# Fitting a minibinder to the enamine deaminase RidA

The binder covers a surface of the enamine deaminase RidA made of one helix face and neighboring loops, with both nonpolar and acidic side chains. All structures and outcomes here are computed, so every comparison reflects a prediction rather than a measured affinity.

Target sequence: MKTISIPNASSPAGHYSPAKVSGGLIFVSGILPIDPFDGTKSSDKDFAMQAELVLSTLELILNEAGSDLSKLLKVTVYVTNINDWDEFNRIYAAKLGAHKPARTVVPVKELHFGLKLELDAIAKE

Starting binder, 77 residues: MLSRAEIRELLRENRDVLEKALKKLIEEGVKIREMSKDEIIILRIKIYMEFRKMGFSSAEAIAMVDELIEMLKEKQR

Here is the predicted structure of the unmutated complex.
């Protein structure tokens, strides 16, 4: 079993790792739209910018694990406003291209720091 | 973790890589002064992954990204 970390990042605020690797699978913890290098909460931007940052951070974590976005198997997306679905879908599709992992979008009341989305994922190595 | 001296040596040894990357970003139309904080974070992620592909370690890639961003800011001041 292998733990994936982002170099020079501060420790997560809670008791978790950015990702774990076992059995040929990468389990990615919930990603918030926060600077992945210094951990500073900096985003009060619109939904689109937060979605771009979250997806870019997902790619970064997968690359550190020796994988990439084409290896995604499952993505779970948590949104505080289900009306952001169409905008998320456009940004997500542009990022993933022809690759279509299994996906669930879950409306939630609120996310940490008042942010607009979070996602977690499972990918293969 | 790189020491201050190790960072200086890294940047000196890879000045040509940094200058090429700078020119490429400018040619692609990157205007750092017009970018939001989050846009800059996304750019840093992209550049970091590119340096990793070139074979730089995680610590080296972070130092190279920091320098490239500063070079871009200075060039467009």
């Amino acid at each position: 079993m292998k733990t994936i970390s982002i170099p020079n990042a501060s420790s997560p605020a809670g008791h978790y790792s950015p990702a774990k690797v076992s059995g040929g699978l990468i389990f990615v913890s919930g990603i918030l739209p926060i600077d992945p290098f210094d951990g500073t909460k900096s985003s009060d931007k619109d939904f689109a910018m937060q979605a771009e940052l979250v997806l870019s951070t997902l790619e970064l974590i997968l690359n550190e694990a020796g994988s990439d976005l084409s290896k995604l198997l499952k993505v779970t997306v948590y949104v505080t406003n289900i009306n952001d679905w169409d905008e998320f879908n456009r940004i997500y599709a542009a990022k993933l291209g022809a690759h279509k992992p299994a996906r669930t979008v879950v409306p939630v009341k609120e996310l940490h720091f008042g942010l607009k989305l979070e996602l977690d994922a499972i990918a293969k190595e | 973790m790189l020491s201050r001296a190790e960072i200086r040596e890294l940047l000196r040894e890879n000045r040509d890589v940094l200058e090429k990357a700078l020119k490429k970003l400018i040619e692609e139309g990157v205007k750092i002064r017009e970018m939001s904080k989050d846009e800059i974070i996304i750019l840093r992620i992209k550049i970091y992954m590119e340096f990793r592909k070139m074979g730089f370690s995680s610590a080296e890639a972070i130092a190279m990204v920091d320098e490239l961003i500063e070079m871009l800011k200075e060039k467009q001041r």

Every edit is to the binder. Each variant is built from and compared with the template, the best design so far.

## 1. E39->Q + R44->I + R52->Y

On helix 2, E39 rests against target M49, R44 grazes target F37, and R52 forms a salt bridge with target E64. What follows when all three lose their charges?

Predicted affinity falls sharply, and the model cannot place the binder reliably. Tyrosine cannot reproduce the salt bridge, which may contribute, though the edits are not tested separately.

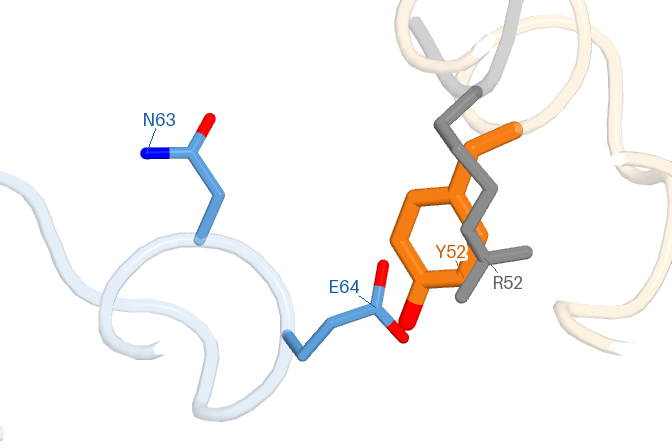
R52->Y near target N63 and E64, with the variant overlaid on the template's pose, the old side chain gray, the new one orange and the target blue. Throughout, dashed lines are the polar contacts of just the one model drawn; the discussion ignores those that don't recur across predictions.

## 2. K37->M + D38->N + Y48->D

Loop residue K37 has no lasting contact, D38 meets target K45 and M49, and Y48 lies against target F37, L60 and E64, hydrogen-bonding to the last. How does this variant fare?

There is a large decrease in predicted affinity, with no dependable pose. Aspartate at 48 probably hurts by removing a broad ring and bringing negative charge near target E64.

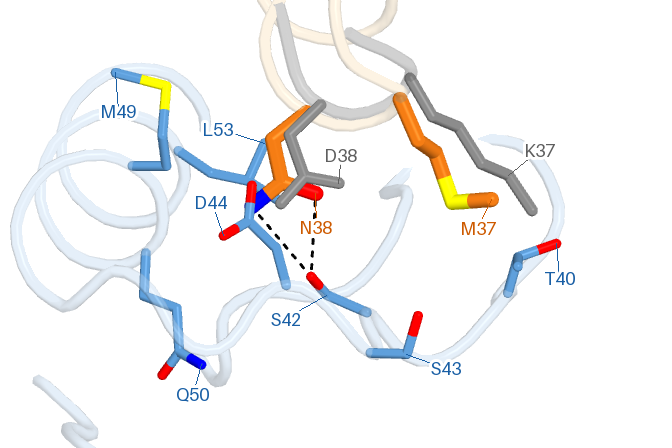
D38->N and K37->M, with target residues including D44, M49 and L53.

## 3. D38->G + S58->Q + I62->L

D38 touches target K45 and M49, while on helix 3, S58 meets target P7 and I62 meets target N8. What happens when both helices are edited?

Predicted affinity increases, and this variant becomes the template. Q58 keeps the contact with target P7 and adds hydrogen bonds to target E64 and the backbone of target S5. L62 sits against target P7 and F37, while G38 only brushes target D44 and M49. Elsewhere, binder R44 gains a salt bridge with target D35, and binder Y48 reaches target P7. Glutamine's reach and leucine's fit are plausible explanations, but no edit can be credited alone.

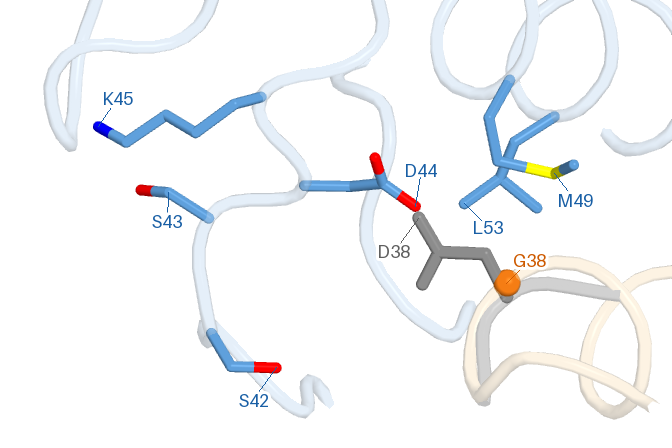
D38->G, with target residues including D44, K45 and M49.

## 4. I42->S + L62->F

I42 nestles against target E52 and L53, and L62 against target P7 and F37. What comes of shrinking one and enlarging the other?

Predicted affinity falls steeply. S42 makes only glancing contact with target L53 and S56, and F62 keeps target F37 but loses P7. The likely cost is reduced nonpolar packing at one or both sites.

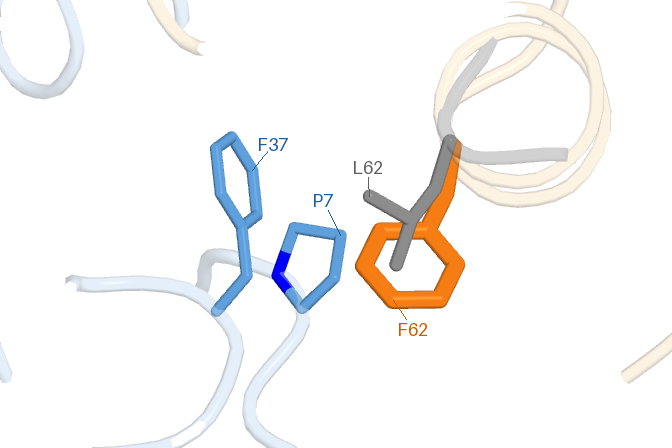
L62->F beside target P7 and F37.

## 5. E39->K + Q58->L + L62->V

E39 touches target M49, Q58 touches target P7 and hydrogen-bonds to target S5 and E64, and L62 spans target P7 and F37. Which way does the prediction move?

Predicted affinity decreases. K39 still meets target M49, but L58 and V62 retain only target P7. Binder R44 and I45 pick up target F37, which apparently does not make up for the lost hydrogen bonds and the shorter side chain at 62.

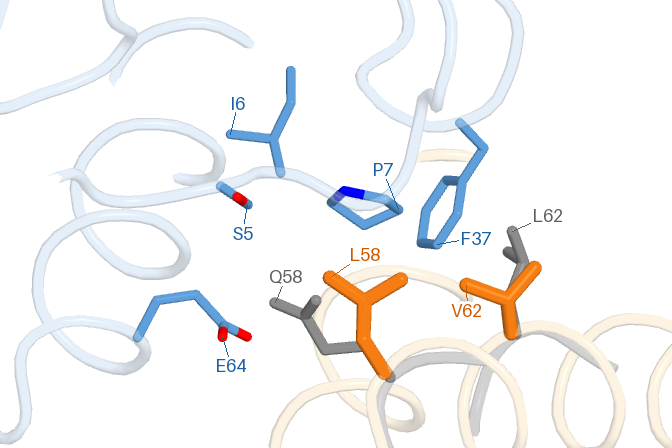
Q58->L and L62->V, with target S5, I6, P7, F37 and E64.

## 6. I45->A + Y48->N + M49->S

Along helix 2, I45 contacts target P36, S56 and L60; Y48 contacts target P7, F37, L60 and E64; and M49 contacts target E59, L60 and N63. What do smaller side chains do here?

They bring a large fall in predicted affinity and leave the pose uncertain. All three original residues touch target L60, so the edits probably uncover a shared hydrophobic patch.

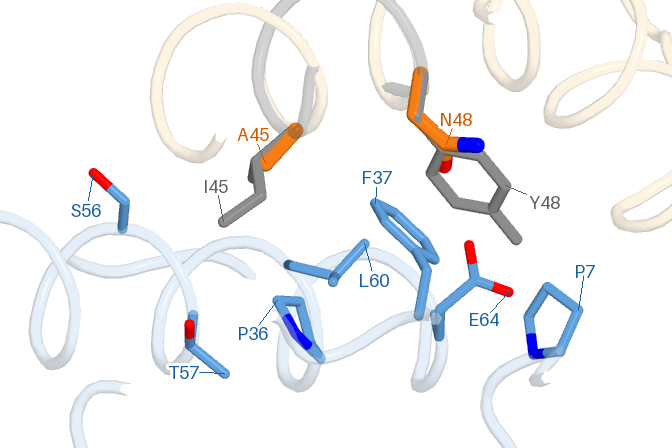
I45->A and Y48->N overlaid on the template's pose, near target residues including P36, F37 and L60.

## 7. I41->E + R44->Y

I41 leans on target D35 and L53, and R44 pairs with target D35. How does the interface respond to glutamate and tyrosine?

Predicted affinity decreases greatly, and no reliable placement emerges. The variant removes a positive charge beside target D35 and adds a negative one, so repulsion is a reasonable suspect, along with lost packing against target L53.

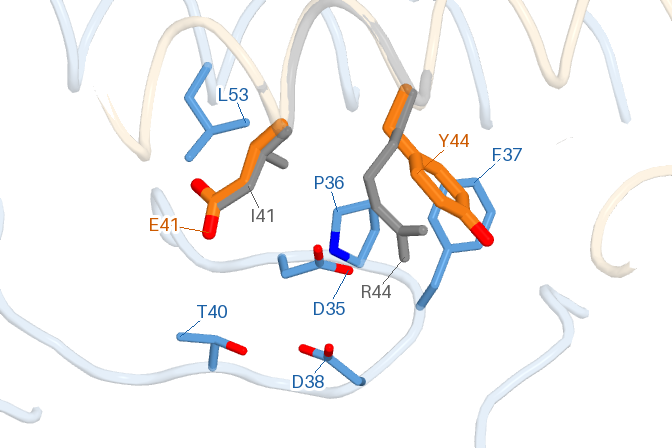
I41->E and R44->Y overlaid on the template's pose, near target residues including D35, F37 and L53.

## 8. I42->L + I45->Q + L62->Q

I42 meets target E52 and L53, I45 meets target P36, S56 and L60, and L62 meets target P7 and F37. What is the effect of an isomer swap and two amides?

Predicted affinity falls. L42 keeps the same partners, and Q45 touches target P36 and L60 while hydrogen-bonding to target S56 and T57. However, Q62 loses target P7, binder R44 loses its salt bridge, and binder M49 loses target N63. The new hydrogen bonds may not repay the cost of taking polar groups out of water.

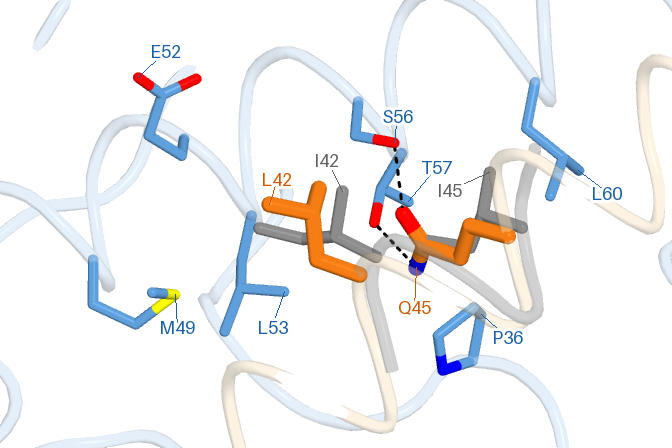
I45->Q and I42->L, with target residues including L53, S56, T57 and L60.

## 9. E39->T + R44->T + M49->R

E39 touches target M49, R44 pairs with target D35, and binder M49 lies across target E59, L60 and N63. What results from moving the arginine along the helix?

The pose shifts and predicted affinity decreases sharply. Neither threonine holds a contact, R49 merely grazes target D35, and binder Y48 loses its hydrogen bond to target E64. Losing methionine's fit against the target helix may help displace the binder.

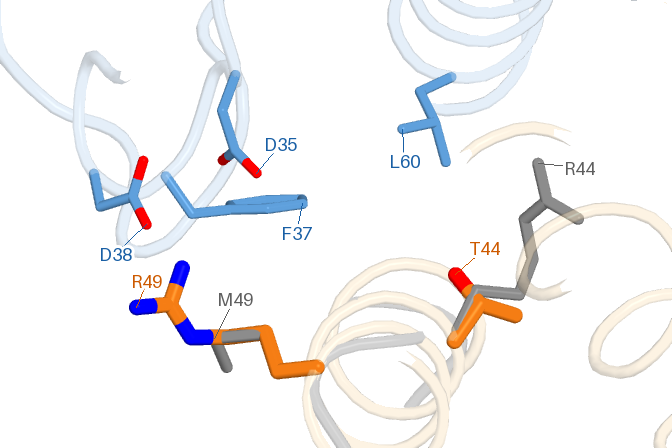
M49->R and R44->T, with the old binder overlaid on the new pose, near target D35, F37, D38 and L60.

## 10. I42->V + R44->A + I45->K

I42 contacts target E52 and L53, R44 pairs with target D35, and I45 sits among target P36, S56 and L60. How does this combination compare?

Predicted affinity is far lower, and the model settles on no trustworthy pose. Lysine at 45 would put a charge in a largely nonpolar site, probably compounding the contacts trimmed at 42 and 44.

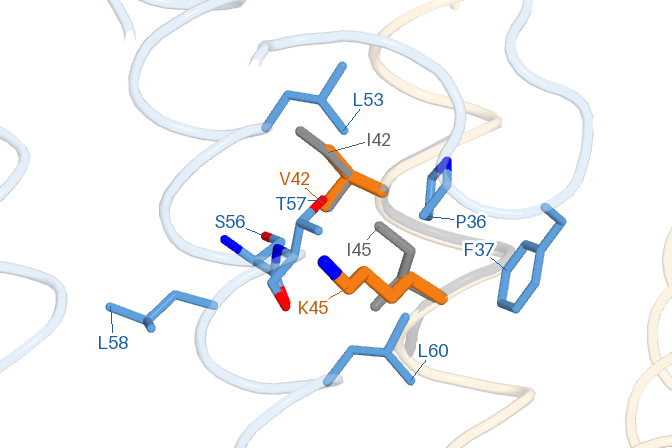
I45->K and I42->V overlaid on the template's pose, near target residues including P36, L53 and L60.

## 11. G38->P + Y48->F + M49->K

G38 brushes target D44 and M49. Y48 touches target P7, F37 and L60 and hydrogen-bonds to target E64, while binder M49 meets target E59, L60 and N63. Does the balance change?

It does: predicted affinity decreases. P38 rests on target M49, and binder R44 and I45 gain target F37. F48 keeps the nonpolar partners but loses target E64, while K49 trades methionine's packing for a salt bridge with target E59. An exposed ion pair may be worth less than the packing and hydrogen bond given up.

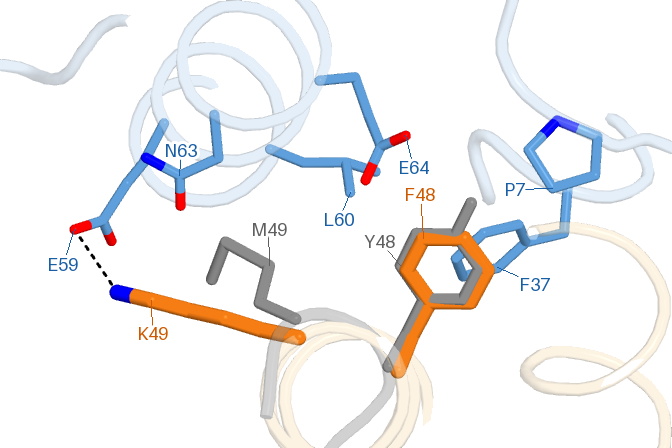
Y48->F and M49->K, with target residues including E59, L60 and E64.

## 12. K37->Q + I42->V + Y48->K

K37 skims target T40 and S42, I42 meets target E52 and L53, and Y48 covers target P7, F37, L60 and E64. What happens with glutamine, valine and lysine in their places?

A steep fall in predicted affinity follows, without a reliable pose. Lysine could in principle pair with target E64, but it probably cannot replace the ring's packing. The smaller valine may add to the loss.

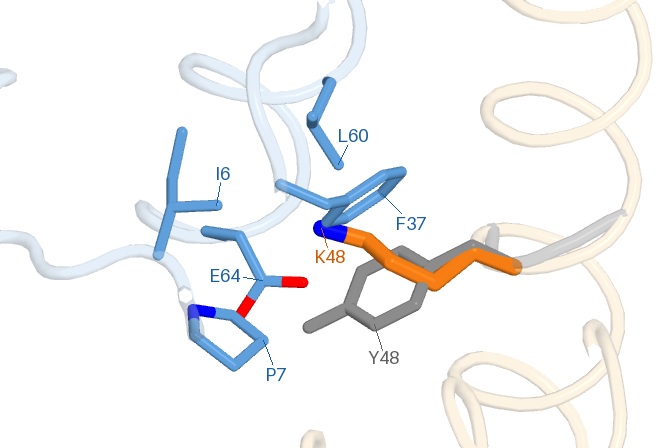
Y48->K overlaid on the template's pose, with target I6, P7, F37, L60 and E64.

## 13. V17->A + R44->M

V17, on helix 1, has no lasting target contact, and R44 forms a salt bridge with target D35. What do alanine and methionine bring?

Predicted affinity rises, making this variant the template. M44 settles against target F37, which binder I45 now touches too, while A17 stays out of contact. Covering the aromatic ring with a flexible nonpolar chain seems more useful than the salt bridge, although an indirect effect of A17 cannot be excluded.

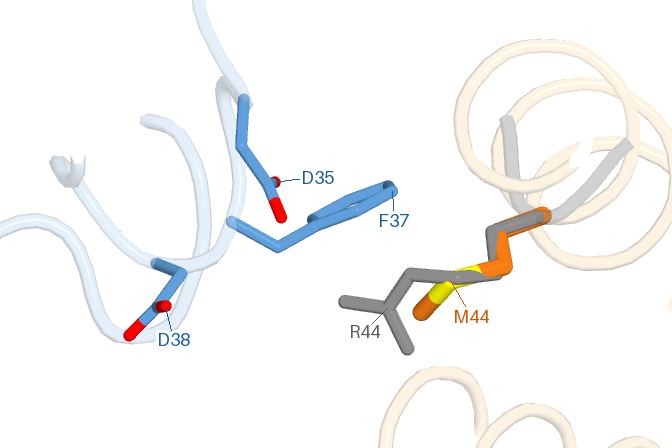
R44->M, with target D35, F37 and D38.

## 14. I42->K + I45->T

In the current template, I42 touches target E52, L53 and S56, and I45 touches target P36, F37, S56 and L60. How do polar replacements perform?

Predicted affinity decreases markedly, and the binder's placement becomes uncertain. Despite the nearby target E52, lysine may be a poor cover for target L53, and threonine offers less nonpolar surface than isoleucine.

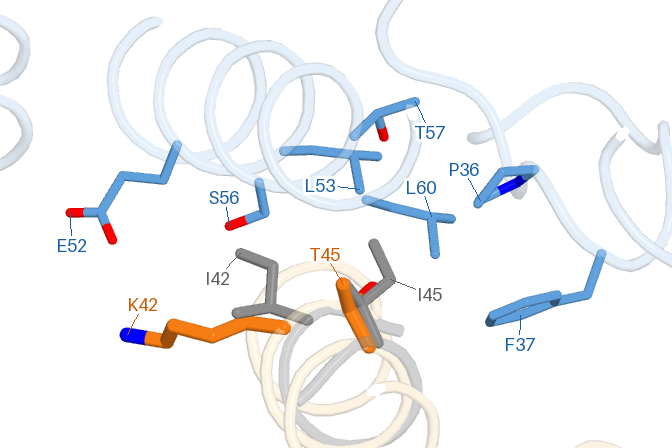
I45->T and I42->K overlaid on the template's pose, near target residues including E52, L53 and L60.

## 15. I45->F + L62->V

I45 fits among target P36, F37, S56 and L60, and L62 touches target P7 and F37. What if both stay hydrophobic but change size?

Predicted affinity falls a long way, with no dependable pose. Variant 5 kept a pose with V62, so suspicion rests on F45, whose ring may be too bulky for the site.

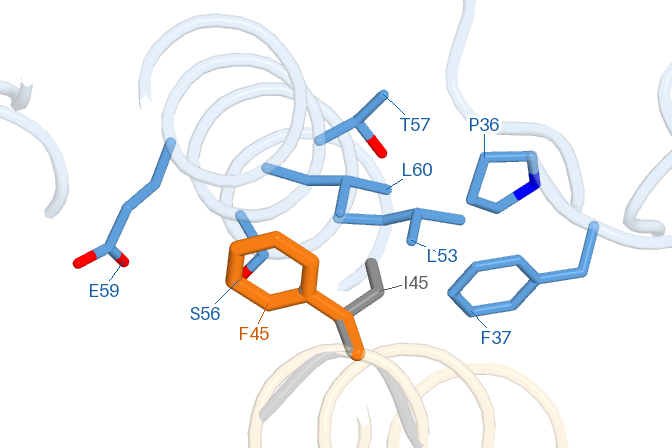
I45->F overlaid on the template's pose, among target residues including P36, F37, S56 and L60.

## 16. G38->L + E39->D

G38 now hydrogen-bonds through its backbone to target D44, and E39 rests on target M49. What follows from lengthening one and shortening the other?

The variant shows a decrease in predicted affinity. L38 reaches target S42, D44, M49 and L53, but the backbone hydrogen bond is gone. D39 scarcely meets target M49, and binder I42 loses target S56. The added bulk may nudge helix 2 out of its closest fit.

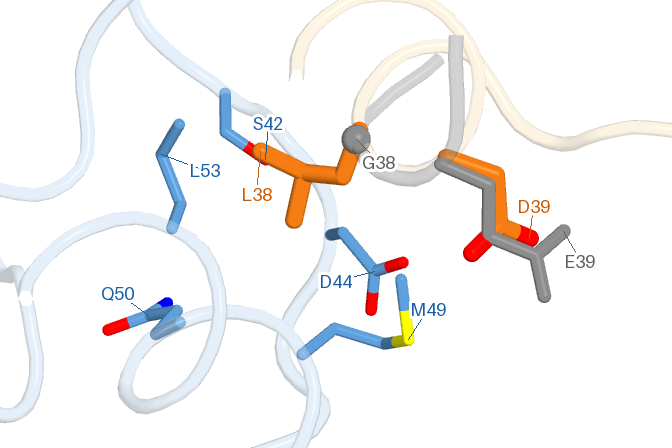
G38->L and E39->D, with target residues including D44, M49 and L53.

## 17. K37->R + E39->D + R52->K

K37 grazes target S43 and D44, E39 touches target M49, and R52 pairs with target E64. Do edits that preserve each charge matter?

They do, as predicted affinity falls. Yet R37 forms salt bridges with target D35 and D38 and a hydrogen bond to target T40, D39 and K52 keep their predecessors' partners, and binder I41 gains target P36. These contacts do not explain the decrease.

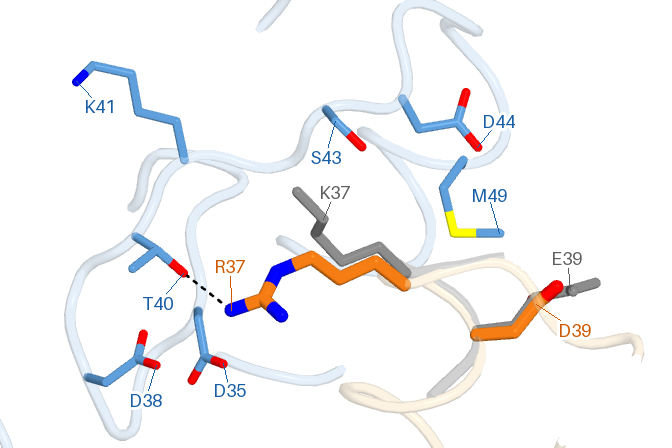
K37->R and E39->D, with target residues including D35, D38, T40 and M49.

## 18. E34->K + F56->Y

E34 and F56 lie in binder loops, with no lasting target contact. What do a charge reversal and an added hydroxyl do?

Predicted affinity is essentially unchanged, and the template stays. Neither new residue engages the target, which probably explains the lack of effect.

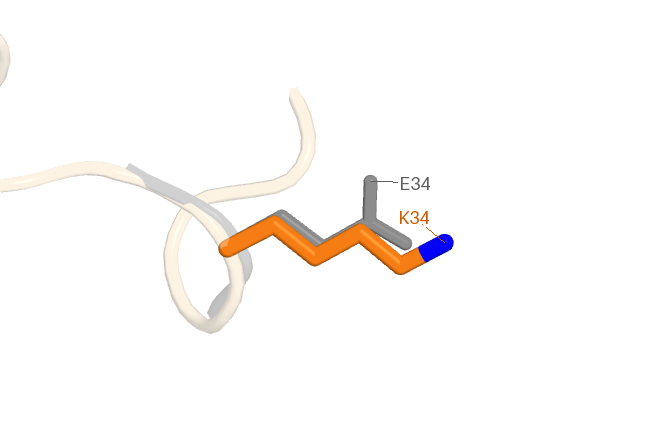
E34->K, with no target residue near enough to be drawn.

## What this target asks of a binder

The best design is variant 13, which carries V17->A + D38->G + R44->M + S58->Q + I62->L relative to the start. Its predicted affinity is much higher, and its interface is modelled with confidence.

Final sequence: MLSRAEIRELLRENRDALEKALKKLIEEGVKIREMSKGEIIILMIKIYMEFRKMGFSQAEALAMVDELIEMLKEKQR

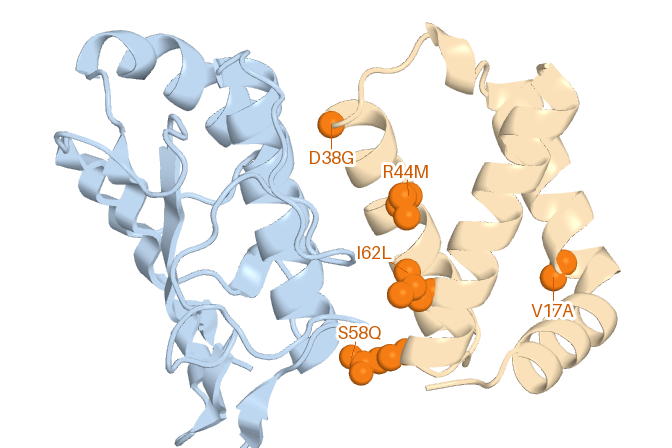
The final complex, with the target pale blue, the binder pale orange and side chains that differ from the start as orange spheres.

Because edits came in groups, preferences at single positions are inferences. The predictions favor a hydrophobic stripe on binder helix 2: I41 and I42 against target L53, isoleucine at 45 between target P36 and L60, and methionine at 49 over target L60. Tyrosine suits position 48, supplying both a ring for packing and a hydroxyl for target E64. Binder M44 and L62 add nonpolar cover for target F37, with L62 also reaching target P7.

Around this core, the predictions favor binder Q58 for hydrogen bonds to target S5 and E64, R52 for a salt bridge with target E64, G38 for a close backbone approach to target D44, and E39 against target M49.

They disfavor charged, polar or smaller replacements within the stripe, and probably a bulky ring at 45. Extra salt bridges with this acidic surface do not by themselves ensure higher predicted affinity, especially when they cost nonpolar packing.